Biochemist: The target is gamma-crystallin D, an eye lens protein, represented by this sequence: LSSPSLQITFYEDRGFQGRHYECSSDHANLQPYVGRCNSIRVDSGCWMLYEQPNFSGCQYFLRRGDYPDYQQWMGLSDSIRSCRLI

The starting binder is a nanobody: QVQLVESGGGLVQAGGSLRLSCAVSGRTSSDSVAGWFRQAPGKEREFVATIIVGFGFILYADSVKGRFTISRDTAKNMVFLQMNSLKIEDTALYYCAVEGGLNAFHLSNRRSYDYWGQGTQVTVSS

Structure prediction before any mutation:
């Protein structure tokens, strides 16, 4: 079975390395899947990413693209804990 | 080439209302995110509100939630800030800002916005 779509992928290490998690829908809590987030690929859609669970804390708006370190989304840390497709 | 001109500032009594307008001219390929910032004397420029066109997604600073409303008319290239229940601490120079085509950015961080107006002064008196 193929997944219907890979829209955003969170990587634990810079340069799209390490453990990763692919998702295509809103997540109020990413903690079970992603301990730290140091690179991101957005394959489709636009996403709002949050430093805290439940769509709280600093908010980052990401369009389609590759973000090889958290400074590429102007992040202050490797903490991304929730996400929302918009 | 992008120019932003704020208007609508002035002197207003505490508890009063004021509506700021920002006319955006020139060509930008990525003006889907627009915001308002403000700077009081002796303070850093601080985030007030931002809006993402197309989805109506809106973020407010905690200090203005419930009192201020940001809106945008993309057909007329206008951004607005309705300010109600004004307080003395809202006194500041208010800046309109738009992002310039970045693929990712921090919505409340002034460094995410590439184009800025000259500001319009809002003074709230007791």
């Amino acid at each position: 079975l193929s997944s219907p779509s890979l829209q955003i992928t969170f990587y634990e290490d810079r340069g799209f390395q390490g453990r990763h998690y692919e998702c295509s829908s809103d997540h109020a809590n990413l903690q079970p899947y992603v301990g730290r987030c140091n690179s991101i690929r957005v394959d489709s859609g636009c996403w709002m990413l949050y430093e805290q669970p439940n769509f709280s804390g600093c908010q980052y708006f990401l369009r389609r693209g590759d973000y090889p370190d958290y400074q590429q989304w102007m992040g202050l840390s490797d903490s991304i804990r929730s996400c929302r497709l918009i | 080439q992008v120019q932003l001109v704020e208007s609508g500032g002035g002197l207003v009594q505490a508890g009063g209302s004021l509506r700021l307008s920002c006319a955006v001219s020139g060509r930008t390929s990525s003006d889907s995110v627009a915001g308002w910032f403000r700077q009081a004397p002796g303070k850093e420029r601080e985030f007030v509100a931002t809006i993402i066109v197309g989805f109506g997604f809106i973020l407010y600073a905690d200090s203005v939630k419930g009192r201020f409303t940001i809106s945008r008319d993309t057909a007329k290239n206008m951004v607005f800030l309705q300010m109600n229940s004004l307080k003395i601490e809202d006194t500041a120079l208010y800046y309109c800002a738009v992002e310039g085509g970045l693929n990712a950015f921090h919505l409340s961080n002034r460094r995410s916005y590439d184009y800025w107006g000259q500001g319009t002064q809002v003074t709230v008196s007791s």

Where do they meet?

Structural biologist: All structures and outcomes here are computed predictions, not measurements. Numbering is sequential along each chain, rather than by an antibody scheme.

The site centres on the target strand from Gln59 to Leu62 and the adjoining Arg63. The binder's CDR3 runs alongside, with Asn103, Phe105 and Leu107 making backbone hydrogen bonds to target Arg63, Phe61 and Gln59, respectively. Binder Glu99 forms a salt bridge with that arginine, while CDR2 covers a hydrophobic patch of target Met48, Phe61 and Ile86.

Biochemist: What does Phe57→His + Ala104→Gly do to the binder?

Structural biologist: Computed binding goes up sharply, and this variant becomes the baseline. In CDR2, His57 keeps the old ring's contact with target Met48 and adds a hydrogen bond to target Gln59, which a phenylalanine side chain cannot offer. In CDR3, Ala104 rests against target Leu62, Tyr67 and Trp73, whereas glycine only grazes them. Binder Asp31 also gains a salt bridge to target Arg63, and binder Leu107 settles against Gln59. This variant alone cannot divide the credit between its mutations.

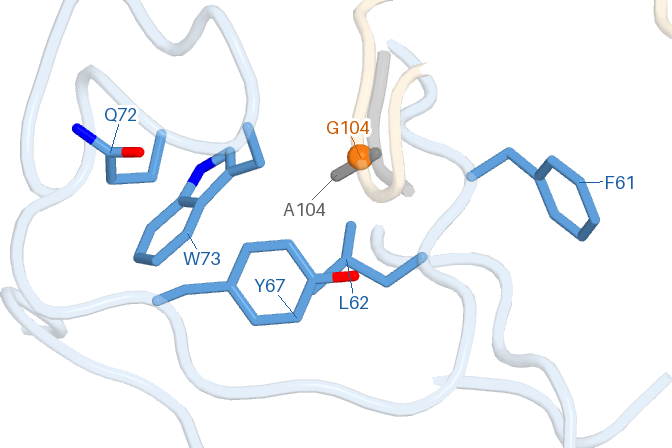
Ala104→Gly is shown near target Leu62, Tyr67 and Trp73, with the old side chain in gray, the new in orange and target residues in blue. The close-ups each come from a single predicted structure, whose polar contacts are dashed; the discussion ignores those that don't recur across predictions.

Biochemist: What about Asn103→Leu, next door?

Structural biologist: Predicted binding is about the same, so the baseline stands. Both residues hydrogen-bond through their backbone to target Arg63 and Tyr67 and lie against the tyrosine, which suggests the side-chain amide is dispensable. Binder Leu107 loses its packing against target Gln59.

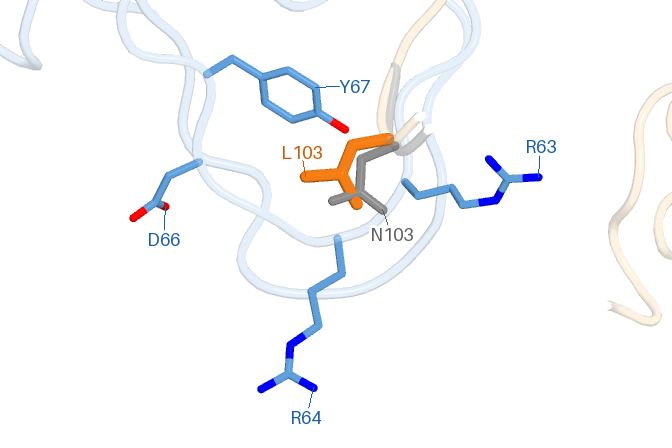
Asn103→Leu is shown with target Arg63, Arg64, Asp66 and Tyr67.

Biochemist: And Asn103→Pro + Gly104→Ala?

Structural biologist: The pair is predicted to impair binding and is dropped. Pro103 retains the interactions with target Arg63 and Tyr67, and Ala104 regains its packing against target Leu62, Tyr67 and Trp73, so the contacts don't explain the decline. Proline's restricted backbone might strain the loop, but the pair doesn't isolate that.

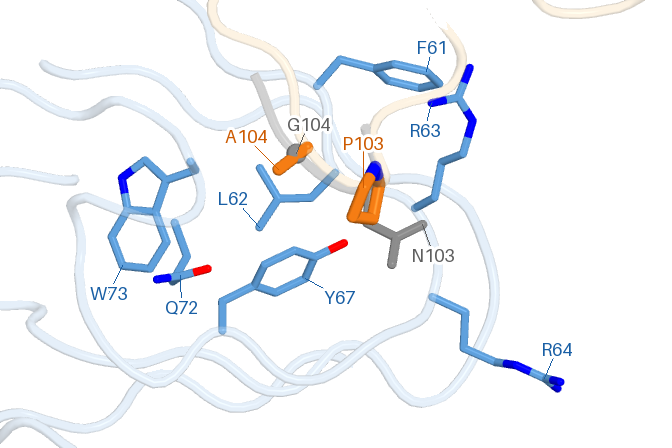
Asn103→Pro + Gly104→Ala is shown with target Leu62, Arg63, Tyr67 and Trp73.

Biochemist: How does Leu102→Arg fare, also in CDR3?

Structural biologist: It is predicted to improve binding and joins the baseline. Either residue makes a backbone hydrogen bond to target Arg63, and no new contact accounts for the gain. Arginine may suit a solvent-facing position better than leucine, though that is conjecture.

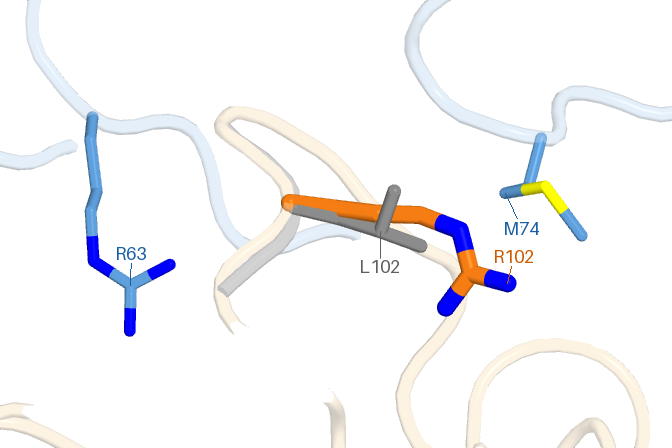
Leu102→Arg is shown beside target Arg63 and Met74.

Biochemist: What does Asn103→Leu do with Arg102 in place?

Structural biologist: Computed binding again holds level, and Asn103 stays. The hydrogen bonds to target Arg63 and Tyr67 persist, as does packing against the tyrosine. Binder Val33 and Leu107 stop packing against target Phe61 and Gln59, respectively, at no evident cost.

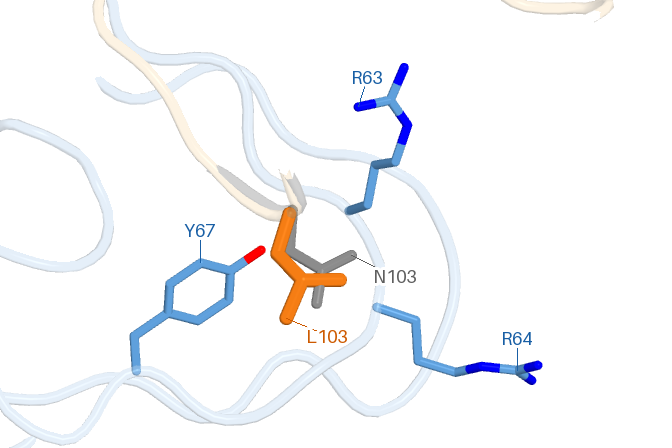
Asn103→Leu is shown with target Arg63, Arg64 and Tyr67.

Biochemist: What about Phe105→Val?

Structural biologist: Computed binding goes up, and Val105 enters the baseline. The backbone hydrogen bond to target Phe61 survives, while the binder ring's contact with it disappears and binder Asp31 packs there instead. Beta-branched valine favors an extended backbone, so it may suit this strand pairing, or its smaller size may make room for CDR1.

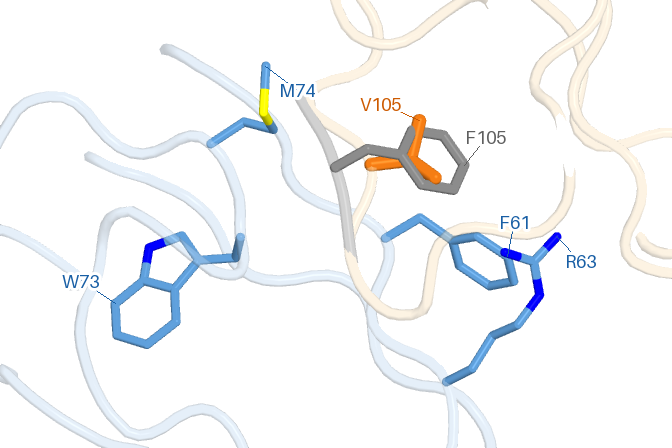
Phe105→Val is shown among target Phe61, Arg63, Trp73 and Met74.

Biochemist: Further along CDR3, what does Ser112→Phe do?

Structural biologist: It is predicted to impair binding, so serine stays. Serine only brushes target Met74, whereas phenylalanine presses against it, and binder Leu107 gains contact with target Phe61. The added packing doesn't pay off, perhaps because bulk here disturbs how the loop sits.

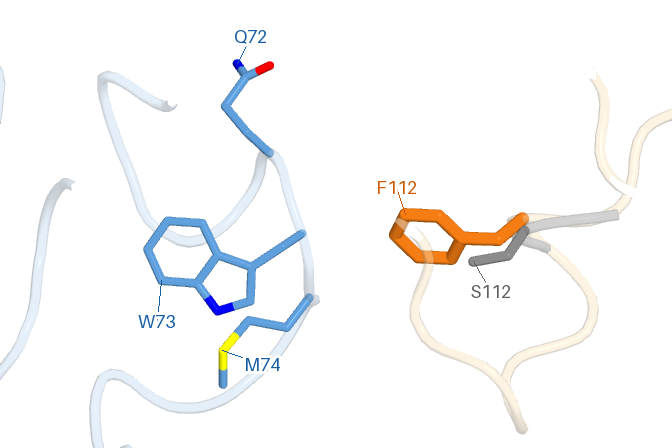
Ser112→Phe is shown near target Gln72, Trp73 and Met74.

Biochemist: And Asn109→Ser?

Structural biologist: Predicted binding is essentially unchanged, and the baseline stands. Asparagine makes glancing contact with target Met74 and the shorter serine makes no lasting contact, so this CDR3 side chain probably contributes little.

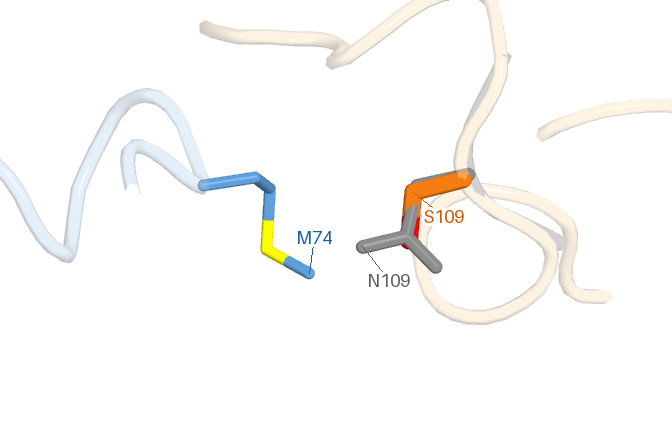
Asn109→Ser is shown beside target Met74.

Biochemist: What happens with Ile52→Pro + Arg102→Ile?

Structural biologist: Computed binding goes down sharply, and neither mutation is kept. In CDR2, residue 52 shifts from target Phe61 to Met48. Binder Asp31 and Phe55 also lose Phe61, and Phe55 leaves target Cys46. Ile102 gives up the backbone hydrogen bond to target Arg63.

New backbone hydrogen bonds from binder Gly101 and Gly104 to target Arg63 and Gln72 don't compensate, nor does binder His57 meeting target Arg84. Proline may distort CDR2 and uncover Phe61, but either mutation could contribute.

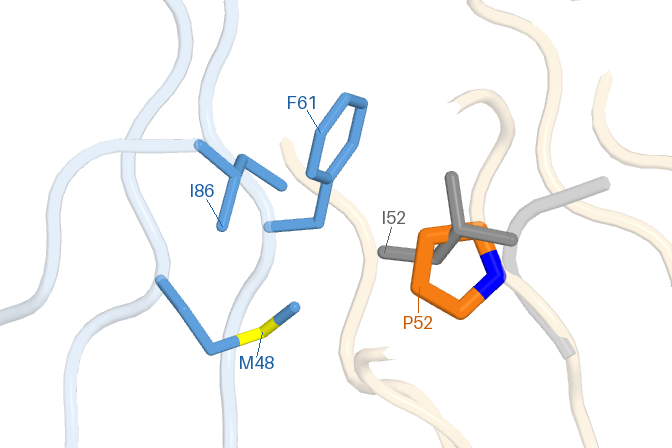
Ile52→Pro is shown with target Met48, Phe61 and Ile86.

Biochemist: How about Ser112→Val?

Structural biologist: This variant is predicted to impair binding and is set aside. Valine turns serine's faint contact with target Met74 into packing, while binder Leu107 trades its packing on target Gln59 for Phe61. Even a modest increase in bulk seems unwelcome.

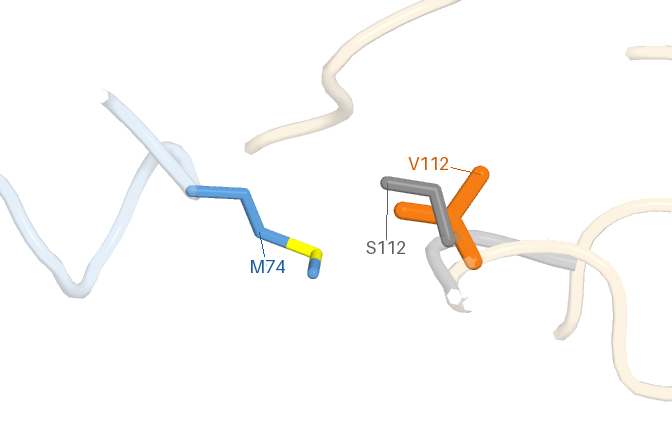
Ser112→Val is shown beside target Met74.

Biochemist: And Ser32→Asn + Arg111→Asn?

Structural biologist: Computed binding hardly moves, so the baseline remains. Before and after, residue 32 in CDR1 only skims target Arg63, and residue 111 in CDR3 only skims target Met74, suggesting both are peripheral. Binder Asp31 loses its packing against target Phe61 and Arg63 without an apparent penalty.

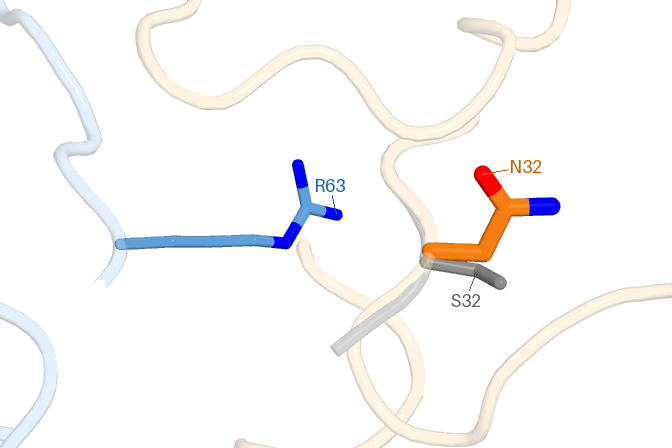
Ser32→Asn is shown beside target Arg63.

Biochemist: What does Gly104→Ala do by itself?

Structural biologist: Predicted binding stays about level, and glycine is retained. The methyl group restores packing against target Leu62, Tyr67 and Trp73, and binder Val105 now rests on target Phe61. This tolerance points to His57 as the source of the opening gain and Pro103 as the liability in its pair, although the baseline has changed since those comparisons.

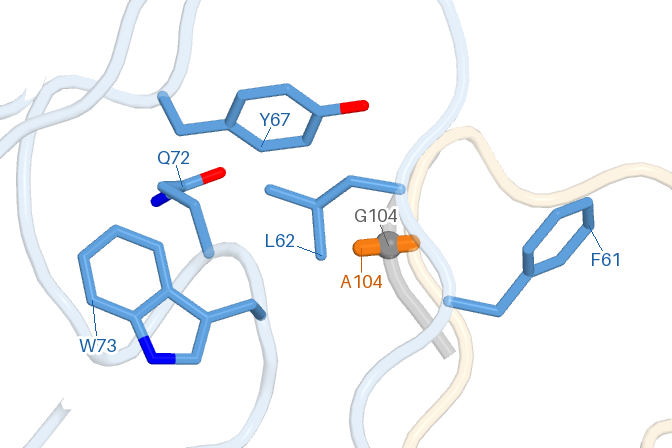
Gly104→Ala is shown among target Phe61, Leu62, Tyr67, Gln72 and Trp73.

Biochemist: What about Arg102→Trp?

Structural biologist: There is no appreciable change in computed binding, and arginine stays. Tryptophan loses the backbone hydrogen bond to target Arg63 and finds no stable partner. Binder Asn103 lets go of target Tyr67 and swaps its backbone pairing with Arg63 for another hydrogen bond to that residue. Binder Gly104 gains a backbone bond to target Gln72, which may offset the losses.

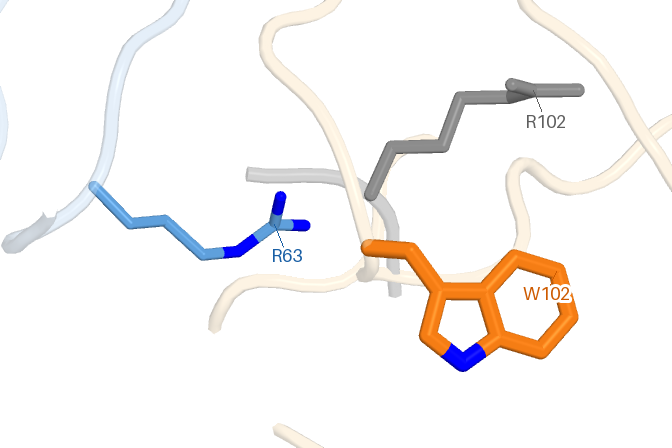
Arg102→Trp is shown beside target Arg63.

Biochemist: And reversing the charge, with Arg102→Glu?

Structural biologist: Predicted binding is again similar, leaving the baseline as it is. Glutamate loses the backbone bond to target Arg63 and forms no lasting salt bridge, while binder Asn103 and Gly104 rearrange as they do with tryptophan. Positive charge or polarity alone is therefore unlikely to explain arginine's advantage over leucine.

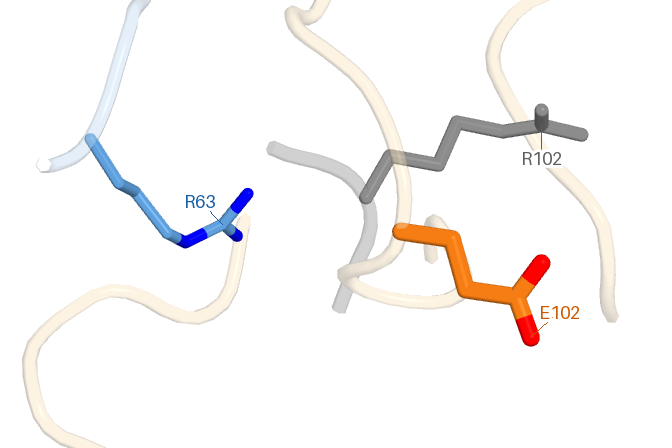
Arg102→Glu is shown beside target Arg63.

Biochemist: How does Asn103→Ile compare?

Structural biologist: Computed binding holds steady, and the mutation isn't carried forward. Isoleucine preserves the interactions with target Arg63 and Tyr67 and also leans on target Gly65. As with leucine, the backbone seems to matter more than extra hydrophobic surface.

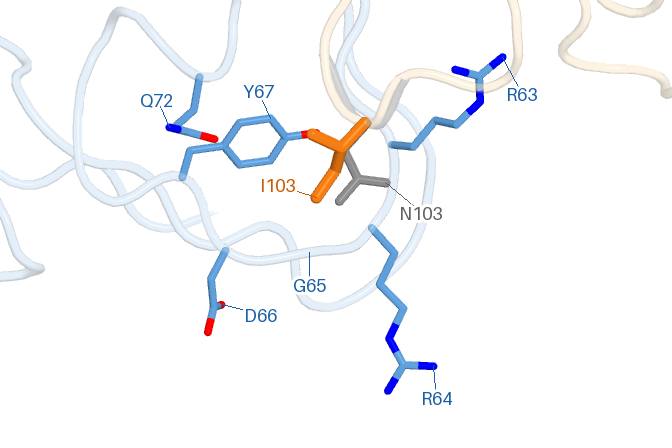
Asn103→Ile is shown with target Arg63, Gly65 and Tyr67.

Biochemist: What does Ser112→Arg do?

Structural biologist: It is predicted to impair binding severely, so serine remains. Where serine scarcely reaches target Met74, arginine lies against it and hydrogen-bonds to the backbone of target Gln71 and Gln72. Binder Leu107 again picks up target Phe61. These gains don't explain the fall, but crowding, plus the cost of partly burying a charge, might.

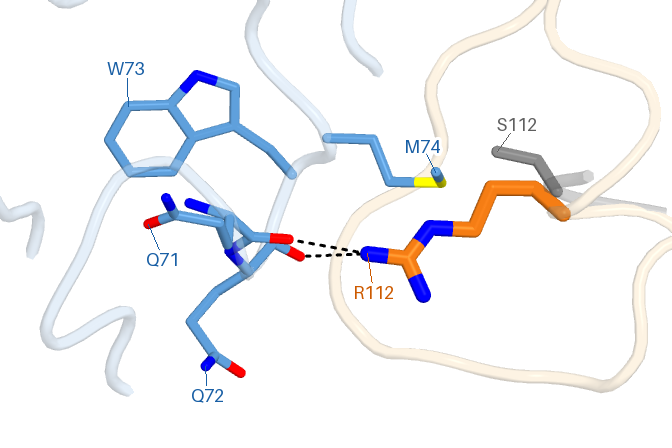
Ser112→Arg is shown with target Gln71, Gln72, Trp73 and Met74.

Biochemist: In CDR2, what about Phe55→Met?

Structural biologist: Predicted binding is comparable, and phenylalanine stays. Flexible, hydrophobic methionine covers the same target residues, Cys46, Phe61 and Ile86, so an aromatic ring appears unnecessary.

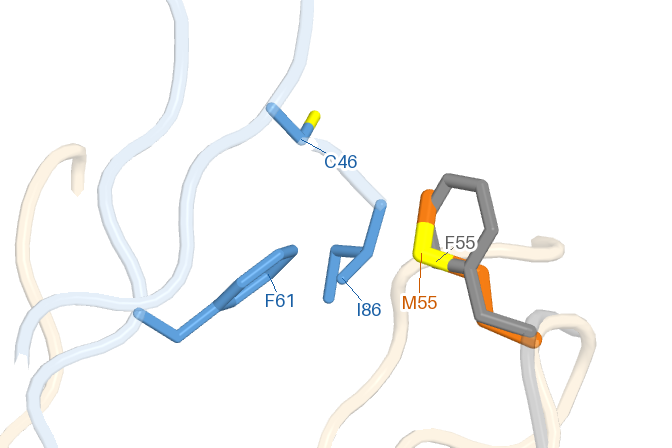
Phe55→Met is shown with target Cys46, Phe61 and Ile86.

Biochemist: And Phe55→Val?

Structural biologist: Computed binding is little changed, and the baseline holds. The shorter valine keeps contact with target Ile86 but loses Cys46 and Phe61, suggesting this position need not reach all three.

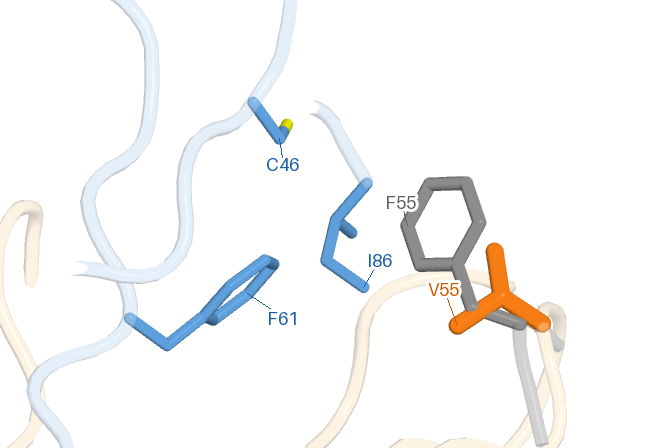
Phe55→Val is shown with target Cys46, Phe61 and Ile86.

Biochemist: Which design comes out best overall?

Structural biologist: The one carrying Phe57→His + Leu102→Arg + Ala104→Gly + Phe105→Val. It is predicted to bind far better than the start, and its interface is modelled with confidence. Its sequence is: QVQLVESGGGLVQAGGSLRLSCAVSGRTSSDSVAGWFRQAPGKEREFVATIIVGFGHILYADSVKGRFTISRDTAKNMVFLQMNSLKIEDTALYYCAVEGGRNGVHLSNRRSYDYWGQGTQVTVSS

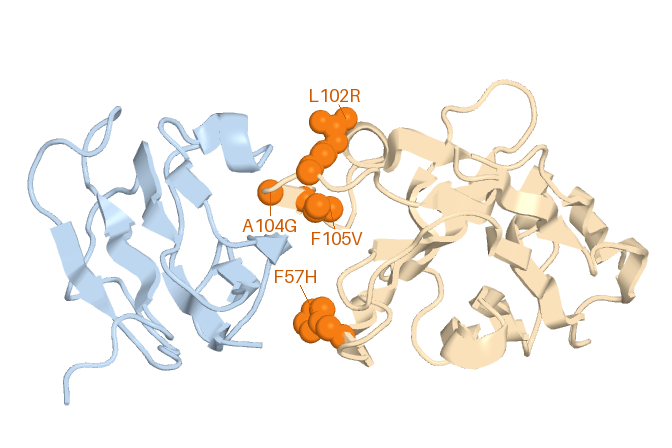
The whole final complex is shown with the target in pale blue, the binder in pale orange and side chains that differ from the start as orange spheres.

Biochemist: So what does this target want from a binder?

Structural biologist: The predictions favor a CDR3 whose backbone at 103, 105 and 107 pairs with target Arg63, Phe61 and Gln59. Valine is preferred to phenylalanine at 105, while 103 accepts asparagine, leucine or isoleucine, and 104 takes glycine or alanine. At 102, arginine beats leucine, though tryptophan and glutamate do about as well as arginine.

Around that core, the best model sets binder Val33 and Ile52 against target Phe61, binder His106 against target Tyr60, binder Leu107 against target Met48, and the binder's acidic Asp31 and Glu99 beside target Arg63, although no variant isolates these side chains. Binder position 55 accepts hydrophobic residues of several sizes, and histidine at 57 appears useful for combining packing with a hydrogen bond.

The predictions favor keeping a small serine at binder position 112 and, less certainly, avoiding proline at 52 and 103. Extra contact is no guarantee of a gain: each larger residue tried at 112 touches more of the target, yet lowers computed binding.